# Fitting a nanobody to the loops of alkylmercury lyase

A cysteine in a loop, with a glutamine beside it and a leucine close by, marks this site on alkylmercury lyase from Actinomycetota, an enzyme that cleaves carbon–mercury bonds. The binder is a nanobody of 116 residues. Nothing here is measured: every structure and every effect on binding is a computed prediction.

Target sequence: MIEVLYFDGCPSHEVFMPRLRALLDAAGIEDPIHEQAVETDVDAQAHRFLGSPTLRIDGVDVDPTAAHPTDYGLQCRLYPTPDGVRGTPPDEWILAALQRRGAALTAD

Starting nanobody: QLQLVESGGGLVQAGGSLRLSCTASGSSNIMGWFRQGPGKEREFVAVINWSGRSKYYVDSVKGRFTISRDNAKNTLYLQMNSLKSEDTAVYYCAALDAYTDSWDYWGKGTRVTVSS

Predicted complex (target, then binder):
Amino acid sequence: MIEVLYFDGCPSHEVFMPRLRALLDAAGIEDPIHEQAVETDVDAQAHRFLGSPTLRIDGVDVDPTAAHPTDYGLQCRLYPTPDGVRGTPPDEWILAALQRRGAALTAD
Amino acid sequence: QLQLVESGGGLVQAGGSLRLSCTASGSSNIMGWFRQGPGKEREFVAVINWSGRSKYYVDSVKGRFTISRDNAKNTLYLQMNSLKSEDTAVYYCAALDAYTDSWDYWGKGTRVTVSS
């Protein structure tokens, strides 16, 4: 399951979605992207929502360090990448998560 | 077209404190401070998102510098404590463009000189 959580007050998810679709298409993945709006601070806490956009592949955040921060809220998310701080996950993290998904599917 | 104007730079003795301000002509979700020391490349200092819940700092300033913002005034701050000579630089306010995911908006900078 490919899931994007977003907050309407942060525009970065709107420009992120076409980029994500293009990455999935290039990887031969036809799975739909499930978008979920996070509308309240209570929901942000319940979903462990670090900010918009958040990408989860089979329930796992594409940021390998996402389990450490707890600053959940209705906000734009900061991605501290090796190339600098960004507002969306870098392609490298997305592609790595997709590869782990493929490896997990074939491990049986 | 976001315009950013820094202020608050100056001369300060080592161990002292200084507070930088940056007034923006409009709102931006992700803002930060960068600096360029003499003969050096511009480097990241700190970043904050609109809510103020998420902040990141370069290791060399952690525990000494605090980034904050006042969204009602479209103003970004950098509180600099325990200043060292290596903090001497021109400090730049910057904003991330959500559509390019790049630091596209920059102020002209404010000079900070830390004397021993």

Numbering runs sequentially along each chain, with no antibody scheme. At the start, the binder's Asn49, Ser51, Arg53 and Ser54 face the target loop from Asp71 to Leu78, while its Asp101 and Trp103 meet the target's Val85 to Thr88. Every edit is to the binder, and each variant is built from and compared with the incumbent, the best design so far.

## The flanks of the site

Is tyrosine in place of Val47, with glutamate in place of Asp101, beneficial, detrimental or neutral? Strongly detrimental, by prediction. Val47 rests against the target's Leu78 and Val85, and Asp101 hydrogen-bonds along its Arg86, Gly87 and Thr88. The larger replacements may overfill these spaces, but the variant cannot be placed reliably on the target. The starting design remains the incumbent.

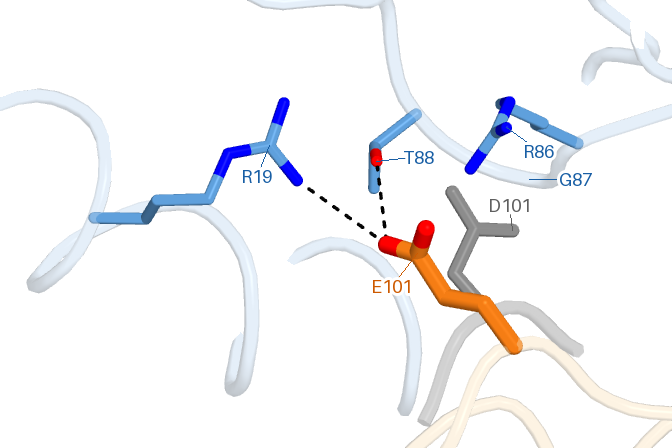
Glutamate in place of Asp101 near the target's Arg86, Gly87 and Thr88, with the old side chain gray, the new one orange and target residues blue. Throughout, dashed lines are the polar contacts of just the one model drawn; only those that persist from model to model count as bonds in the text.

What do isoleucine in place of Gly52 and threonine in place of Lys55 mean for target engagement? Much weaker predicted engagement, with no dependable binding geometry. Gly52 has no lasting target contact and Lys55 only grazes the target's Leu78, so their contacts do not explain the loss. Branched side chains might distort the binder's loop.

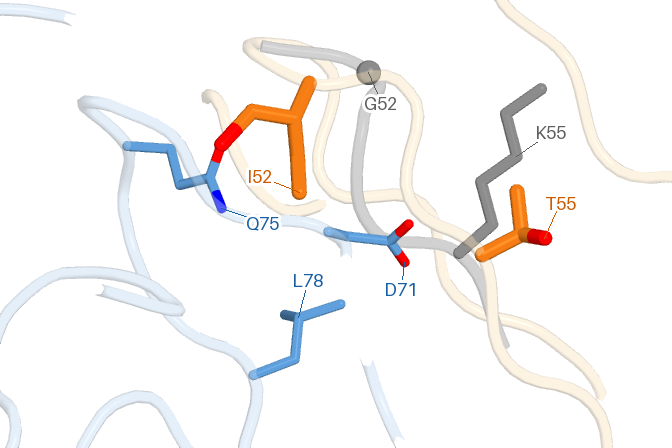
Isoleucine in place of Gly52 and threonine in place of Lys55, with the target's Asp71, Gln75 and Leu78.

Would arginine in place of Lys55, with leucine in place of Ala98, be a step backward? No, a predicted step forward, and both edits enter the incumbent. Where alanine meets only the target's Pro11, leucine also reaches its Ser12 and Cys76. Arg55 skims the target's Leu78 just as lysine does, and the binder's Tyr99 leaves the target's Val15. Fuller packing at 98 is a plausible reason, though neither edit is tested alone.

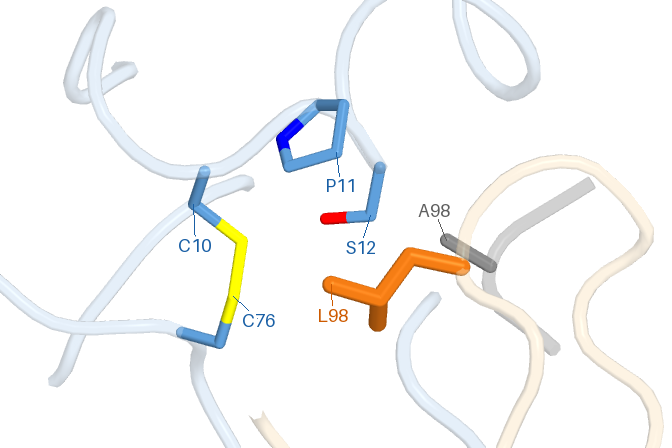
Leucine in place of Ala98, with the target's Pro11, Ser12 and Cys76.

## The target loop carrying Cys76

With tyrosine in place of Arg53 and arginine in place of Ser54, is binding tighter or looser than the incumbent's? Looser, as modelled. Arg54 meets the target's Pro69 and replaces serine's hydrogen bond to its Asp71 with a salt bridge. Tyr53 also leans on that aspartate, giving up arginine's bond to the target's Tyr72 backbone. The binder's Asn49 loses its hydrogen bonds too, which may outweigh the new charge pair.

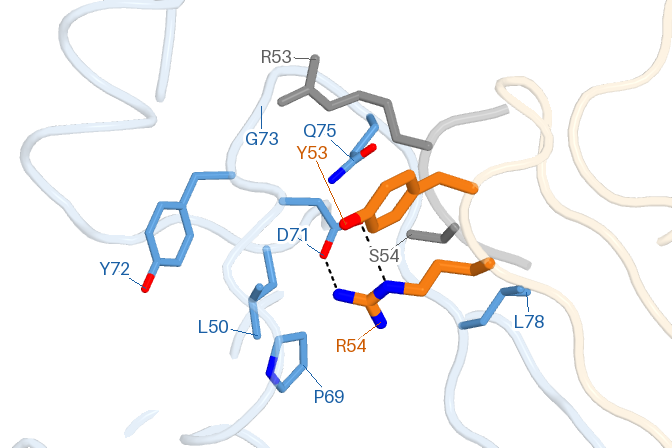
Tyrosine in place of Arg53 and arginine in place of Ser54, with the target's Pro69, Asp71 and Tyr72.

Glycine in place of Asn49 and tyrosine in place of Trp103: keep or toss? Toss; predicted binding worsens greatly. Tyrosine preserves tryptophan's hydrogen bond to the target's Val85 backbone. Glycine, however, has no amide side chain to bond with the target's Gln75 and Cys76 backbone, and several other contacts lapse. That suggests position 49 as the trouble without proving it.

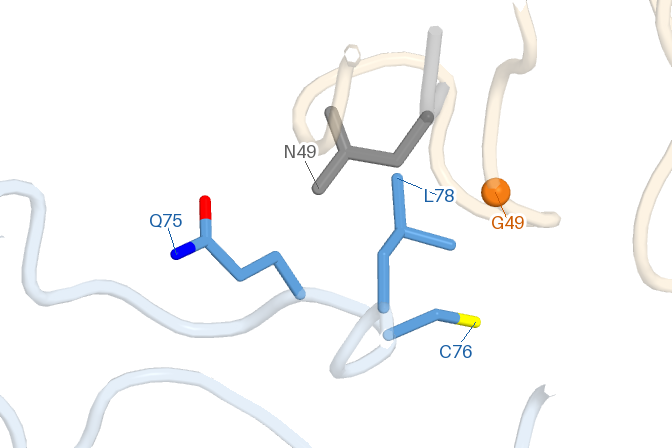
Glycine in place of Asn49, with the target's Gln75, Cys76 and Leu78.

Which describes glutamate in place of Val47 with glutamine in place of Asn49: beneficial, detrimental or neutral? Severely detrimental in the prediction, which finds no convincing complex. Glutamate brings charge to where valine covers the target's nonpolar Leu78 and Val85. Glutamine retains an amide, but its extra carbon may carry it past asparagine's hydrogen-bond partners.

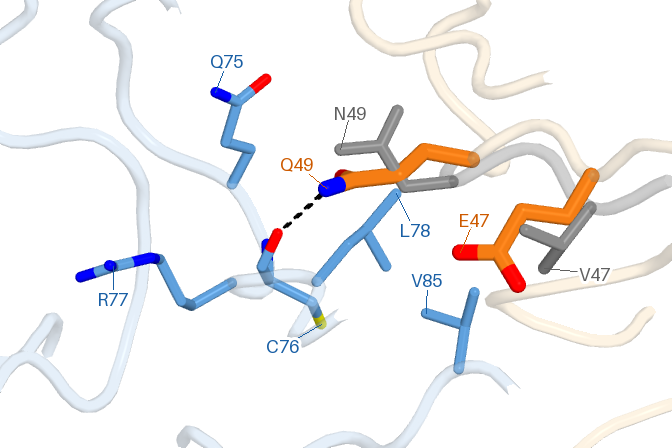
Glutamate in place of Val47 and glutamine in place of Asn49, with the target's Gln75, Cys76, Leu78 and Val85.

How does engagement respond to isoleucine in place of Asn49 and tryptophan in place of Leu98? It is expected to weaken sharply, and the variant's position is uncertain. Isoleucine's side chain cannot hydrogen-bond as asparagine's does. Tryptophan may be too broad for leucine's niche among the target's Pro11, Ser12 and Cys76.

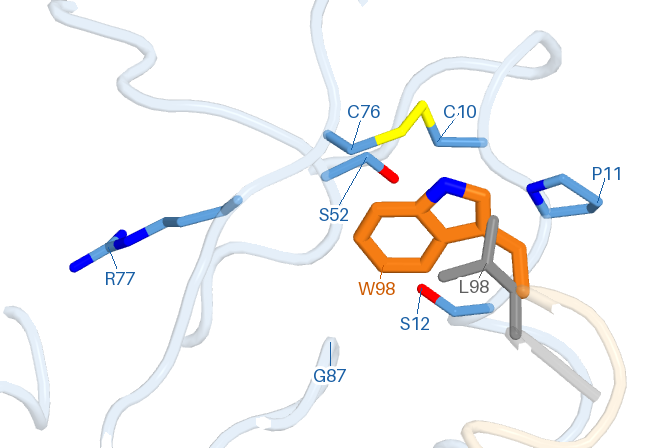
Tryptophan in place of Leu98, with the target's Pro11, Ser12 and Cys76.

Would tryptophan in place of both Asn49 and Tyr56 set this binder back? Yes, predicted binding is far worse, with no trustworthy arrangement of the chains. Both original residues touch the target's Leu78, and Tyr56 also meets its Pro80. Bulky indole rings could crowd this surface while sacrificing asparagine's hydrogen bonds.

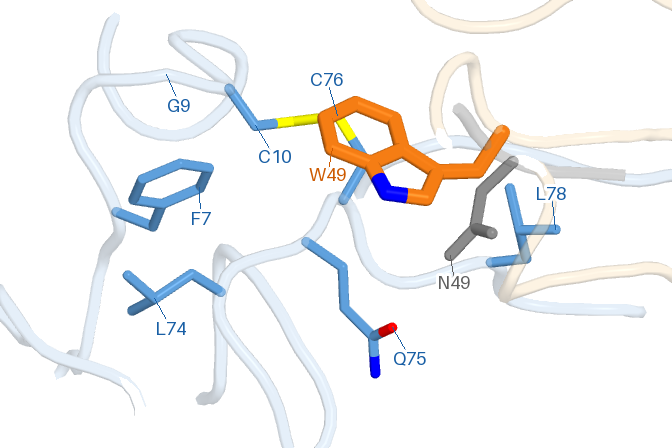
Tryptophan in place of Asn49, with the target's Gln75, Cys76 and Leu78.

## Polar contacts at the target's Thr88 and Asp71

Do leucine in place of Asn29 and histidine in place of Asp101 tighten or loosen the hold? They loosen it greatly in the model, leaving no clear docking position. Asn29 lies against the target's Cys76, while Asp101 bonds to its Gly87 backbone and Thr88. A histidine ring is probably a poor substitute for a compact carboxylate there.

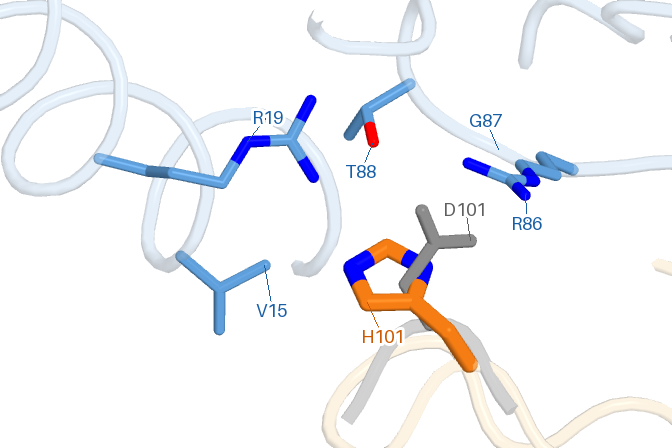
Histidine in place of Asp101, with the target's Arg86, Gly87 and Thr88.

Leucine in place of both Ile30 and Asp101: keep or toss? Toss; computed binding falls steeply and no credible complex emerges. At 101, leucine roughly matches aspartate's shape but lacks the side-chain oxygens that accept hydrogen bonds. At 30, moving the branch point may disturb packing against the target's Cys76 and Leu78.

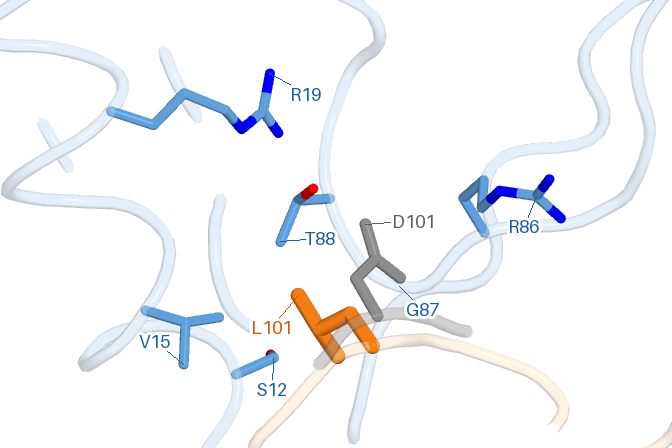
Leucine in place of Asp101, with the variant laid onto the incumbent's pose beside the target's Arg86, Gly87 and Thr88.

Are methionine in place of Asn29 and aspartate in place of Ser54 together beneficial, detrimental or neutral? Highly detrimental, as computed. Methionine maintains contact with the target's Cys76. Asp54 still touches the target's Leu78 but loses serine's hydrogen bond to its Asp71, where like charges may repel. The binder's Asn49 also releases the target's Cys76 backbone.

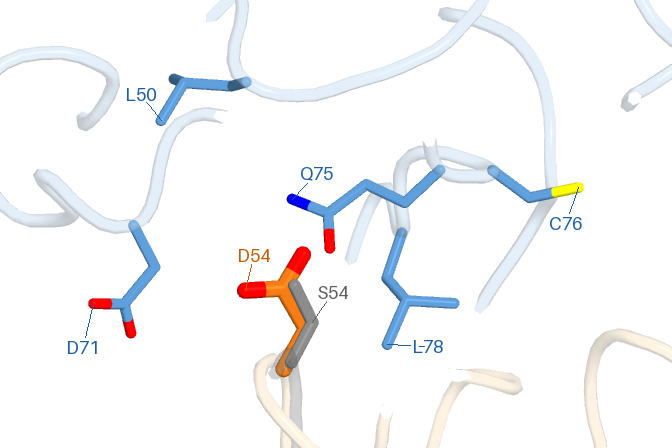
Aspartate in place of Ser54, with the target's Asp71, Gln75 and Leu78.

What follows for engagement from glutamate in place of Asp101 and isoleucine in place of Trp103? A large predicted weakening. Glutamate gains a salt bridge to the target's Arg19 and still bonds to its Thr88, but forfeits the bonds to its Gly87 and Thr88 backbone. Isoleucine, lacking tryptophan's ring NH, loses the bond to the target's Val85. The salt bridge apparently cannot repay these losses.

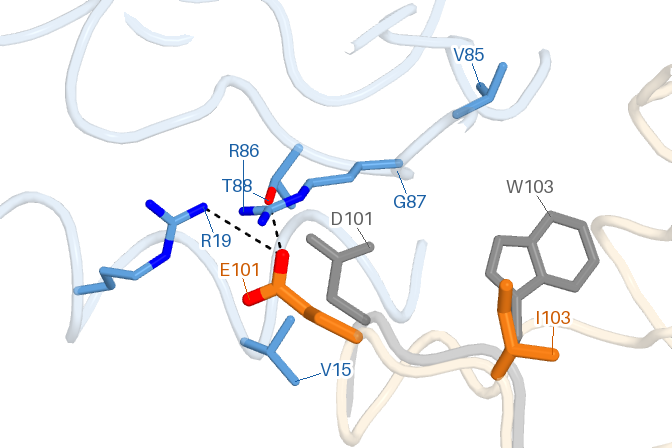
Glutamate in place of Asp101 and isoleucine in place of Trp103, with the target's Arg19, Val85 and Thr88.

## Between the target's Asp71 and Gln75

Would glutamate in place of Gly52, with isoleucine in place of Arg53, be a step backward? No, a step forward in predicted binding, and this variant becomes the incumbent. Isoleucine gives up the bond to the target's Tyr72 and sits against its Asp71 and Gln75, while Glu52 finds no steady partner. The binder's Ser54 gains a hydrogen bond to that glutamine and its Tyr99 returns to the target's Val15, although its Asn49 and Tyr56 slip off the target's Leu78. The loop may seat better, but the credit belongs to the pair.

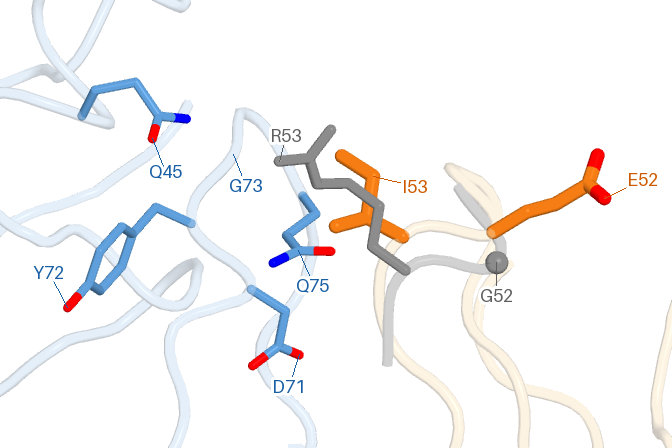
Glutamate in place of Gly52 and isoleucine in place of Arg53, with the target's Asp71, Tyr72 and Gln75.

Does a variant with phenylalanine in place of Ile53 and valine in place of Ser54 bind more tightly or more loosely? Far more loosely, by prediction. Phenylalanine only brushes the target's Asp71 and Gln75, where isoleucine packs. Valine stays on the target's Leu78 but has no hydroxyl to continue serine's hydrogen bonds. Both losses may contribute.

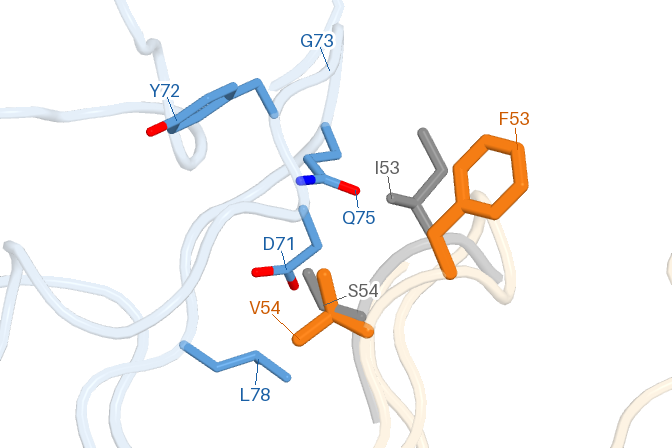
Phenylalanine in place of Ile53 and valine in place of Ser54, with the target's Asp71, Gln75 and Leu78.

Arginine in place of Ile53 and proline in place of Leu98: keep or toss? Toss; modelled binding is much poorer. Arginine bonds to the target's Tyr72 backbone again and pairs with its Asp41, but the binder's Ser54 loses the target's Gln75. Proline, like leucine, touches the target's Pro11. These contacts hardly explain so large a drop; proline may strain the binder's loop.

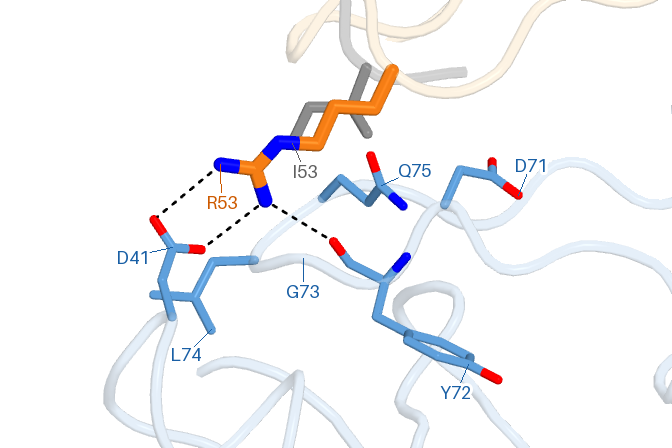
Arginine in place of Ile53, with the target's Asp41, Tyr72 and Gln75.

## The target's Leu78 patch and its surroundings

Is alanine in place of Ser28, with isoleucine in place of Tyr56, beneficial, detrimental or neutral? Beneficial, by prediction, and both edits join the incumbent. Position 28 has no stable target contact either way. Position 56 trades the target's Pro80 for its Leu78, and the binder's Asp101 regains a backbone hydrogen bond to the target's Arg86. Aliphatic packing against leucine may help, though that edit is not isolated.

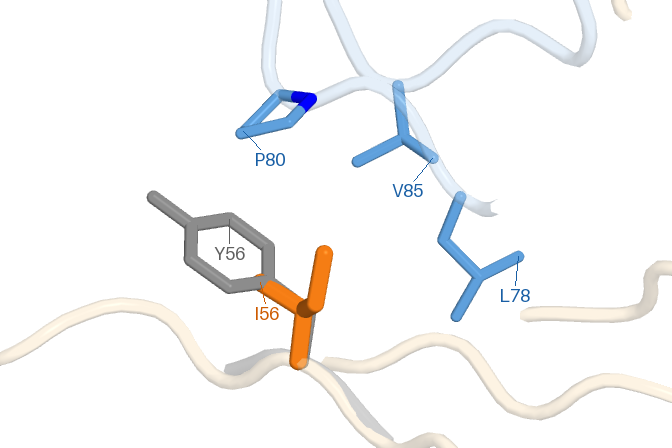
Isoleucine in place of Tyr56, with the target's Leu78, Pro80 and Val85.

What happens to engagement with tryptophan in place of Ile56 and tyrosine in place of Asp101? It is predicted to be far weaker, and the binder's placement is unresolved. Large rings may fit neither isoleucine's seat on the target's Leu78 nor aspartate's close hydrogen bonding along its Arg86 to Thr88.

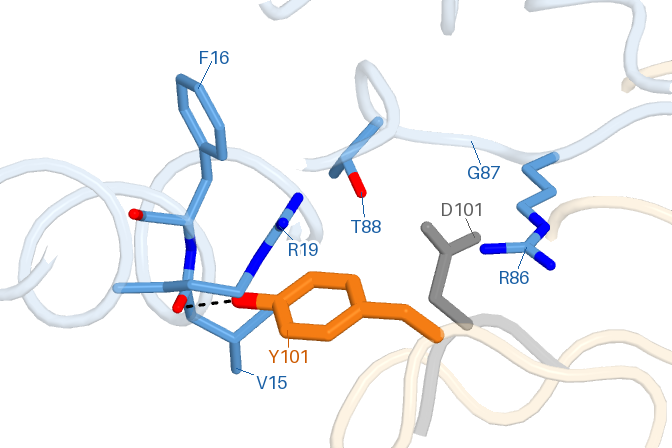
Tyrosine in place of Asp101, with the target's Arg19, Arg86 and Thr88.

Would glutamine in place of Ile53, with methionine in place of Trp103, be a setback? Yes, a large one for computed binding. Glutamine exchanges isoleucine's packing on the target's Asp71 and Gln75 for glancing contact. Methionine scarcely reaches the target's Val85 and loses the backbone hydrogen bond. New contact between the binder's Trp50 and the target's Phe7 evidently does not compensate.

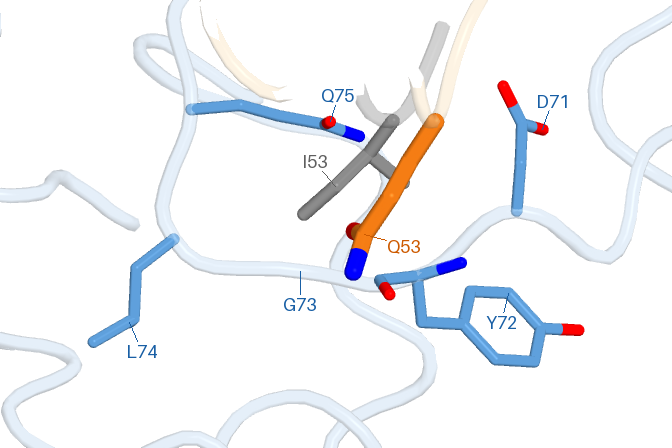
Glutamine in place of Ile53, with the target's Asp71, Tyr72, Gly73 and Gln75.

With phenylalanine in place of Leu98 and proline in place of Asp101, is binding tighter or looser? Much looser, in a prediction that yields no reliable complex. Proline lacks both the carboxylate and the backbone NH that aspartate offers the target's Arg86 to Thr88. Phenylalanine may also crowd the target's Pro11 and Cys76, where leucine fits.

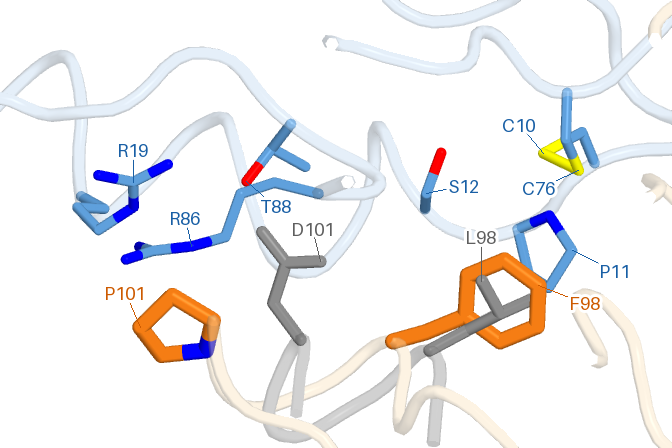
Phenylalanine in place of Leu98 and proline in place of Asp101, with the target's Pro11, Cys76, Arg86 and Thr88.

## The whole interface

The best design carries Ala28, Glu52, Ile53, Arg55, Ile56 and Leu98, and is predicted to bind far better than the starting nanobody.

Final sequence: QLQLVESGGGLVQAGGSLRLSCTASGSANIMGWFRQGPGKEREFVAVINWSEISRIYVDSVKGRFTISRDNAKNTLYLQMNSLKSEDTAVYYCAALDLYTDSWDYWGKGTRVTVSS

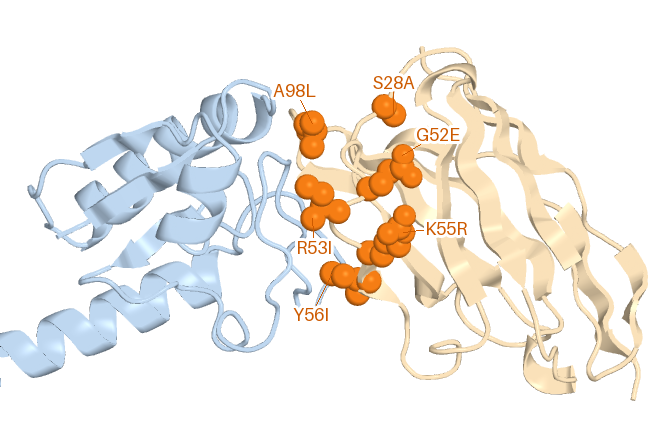
The final complex, target pale blue and binder pale orange, with side chains that differ from the start as orange spheres.

What does this target want from a binder? Because every variant pairs its edits, preferences at single positions are inferences. The predictions favor keeping the binder's hydrogen bonds to exposed loops: Asn49 to the target's Gln75 and Cys76, Ser54 to its Asp71 and Gln75, Asp101 to its Arg86 through Thr88, and Trp103 to its Val85. Reach seems to matter as much as chemistry, since even variants with glutamine at 49 or glutamate at 101 fare badly.

Around these anchors, the predictions favor moderately sized aliphatic side chains: Ile30, Val47 and Ile56 on the target's Leu78, Ile53 against its Asp71 and Gln75, and Leu98 by its Pro11 and Cys76. They argue against aromatic rings at binder positions 49, 53, 98 and 101, tryptophan at 56, acids at 47 or 54, and proline at 98 or 101. They also discourage gaining a salt bridge at the cost of hydrogen bonds to the target's backbone.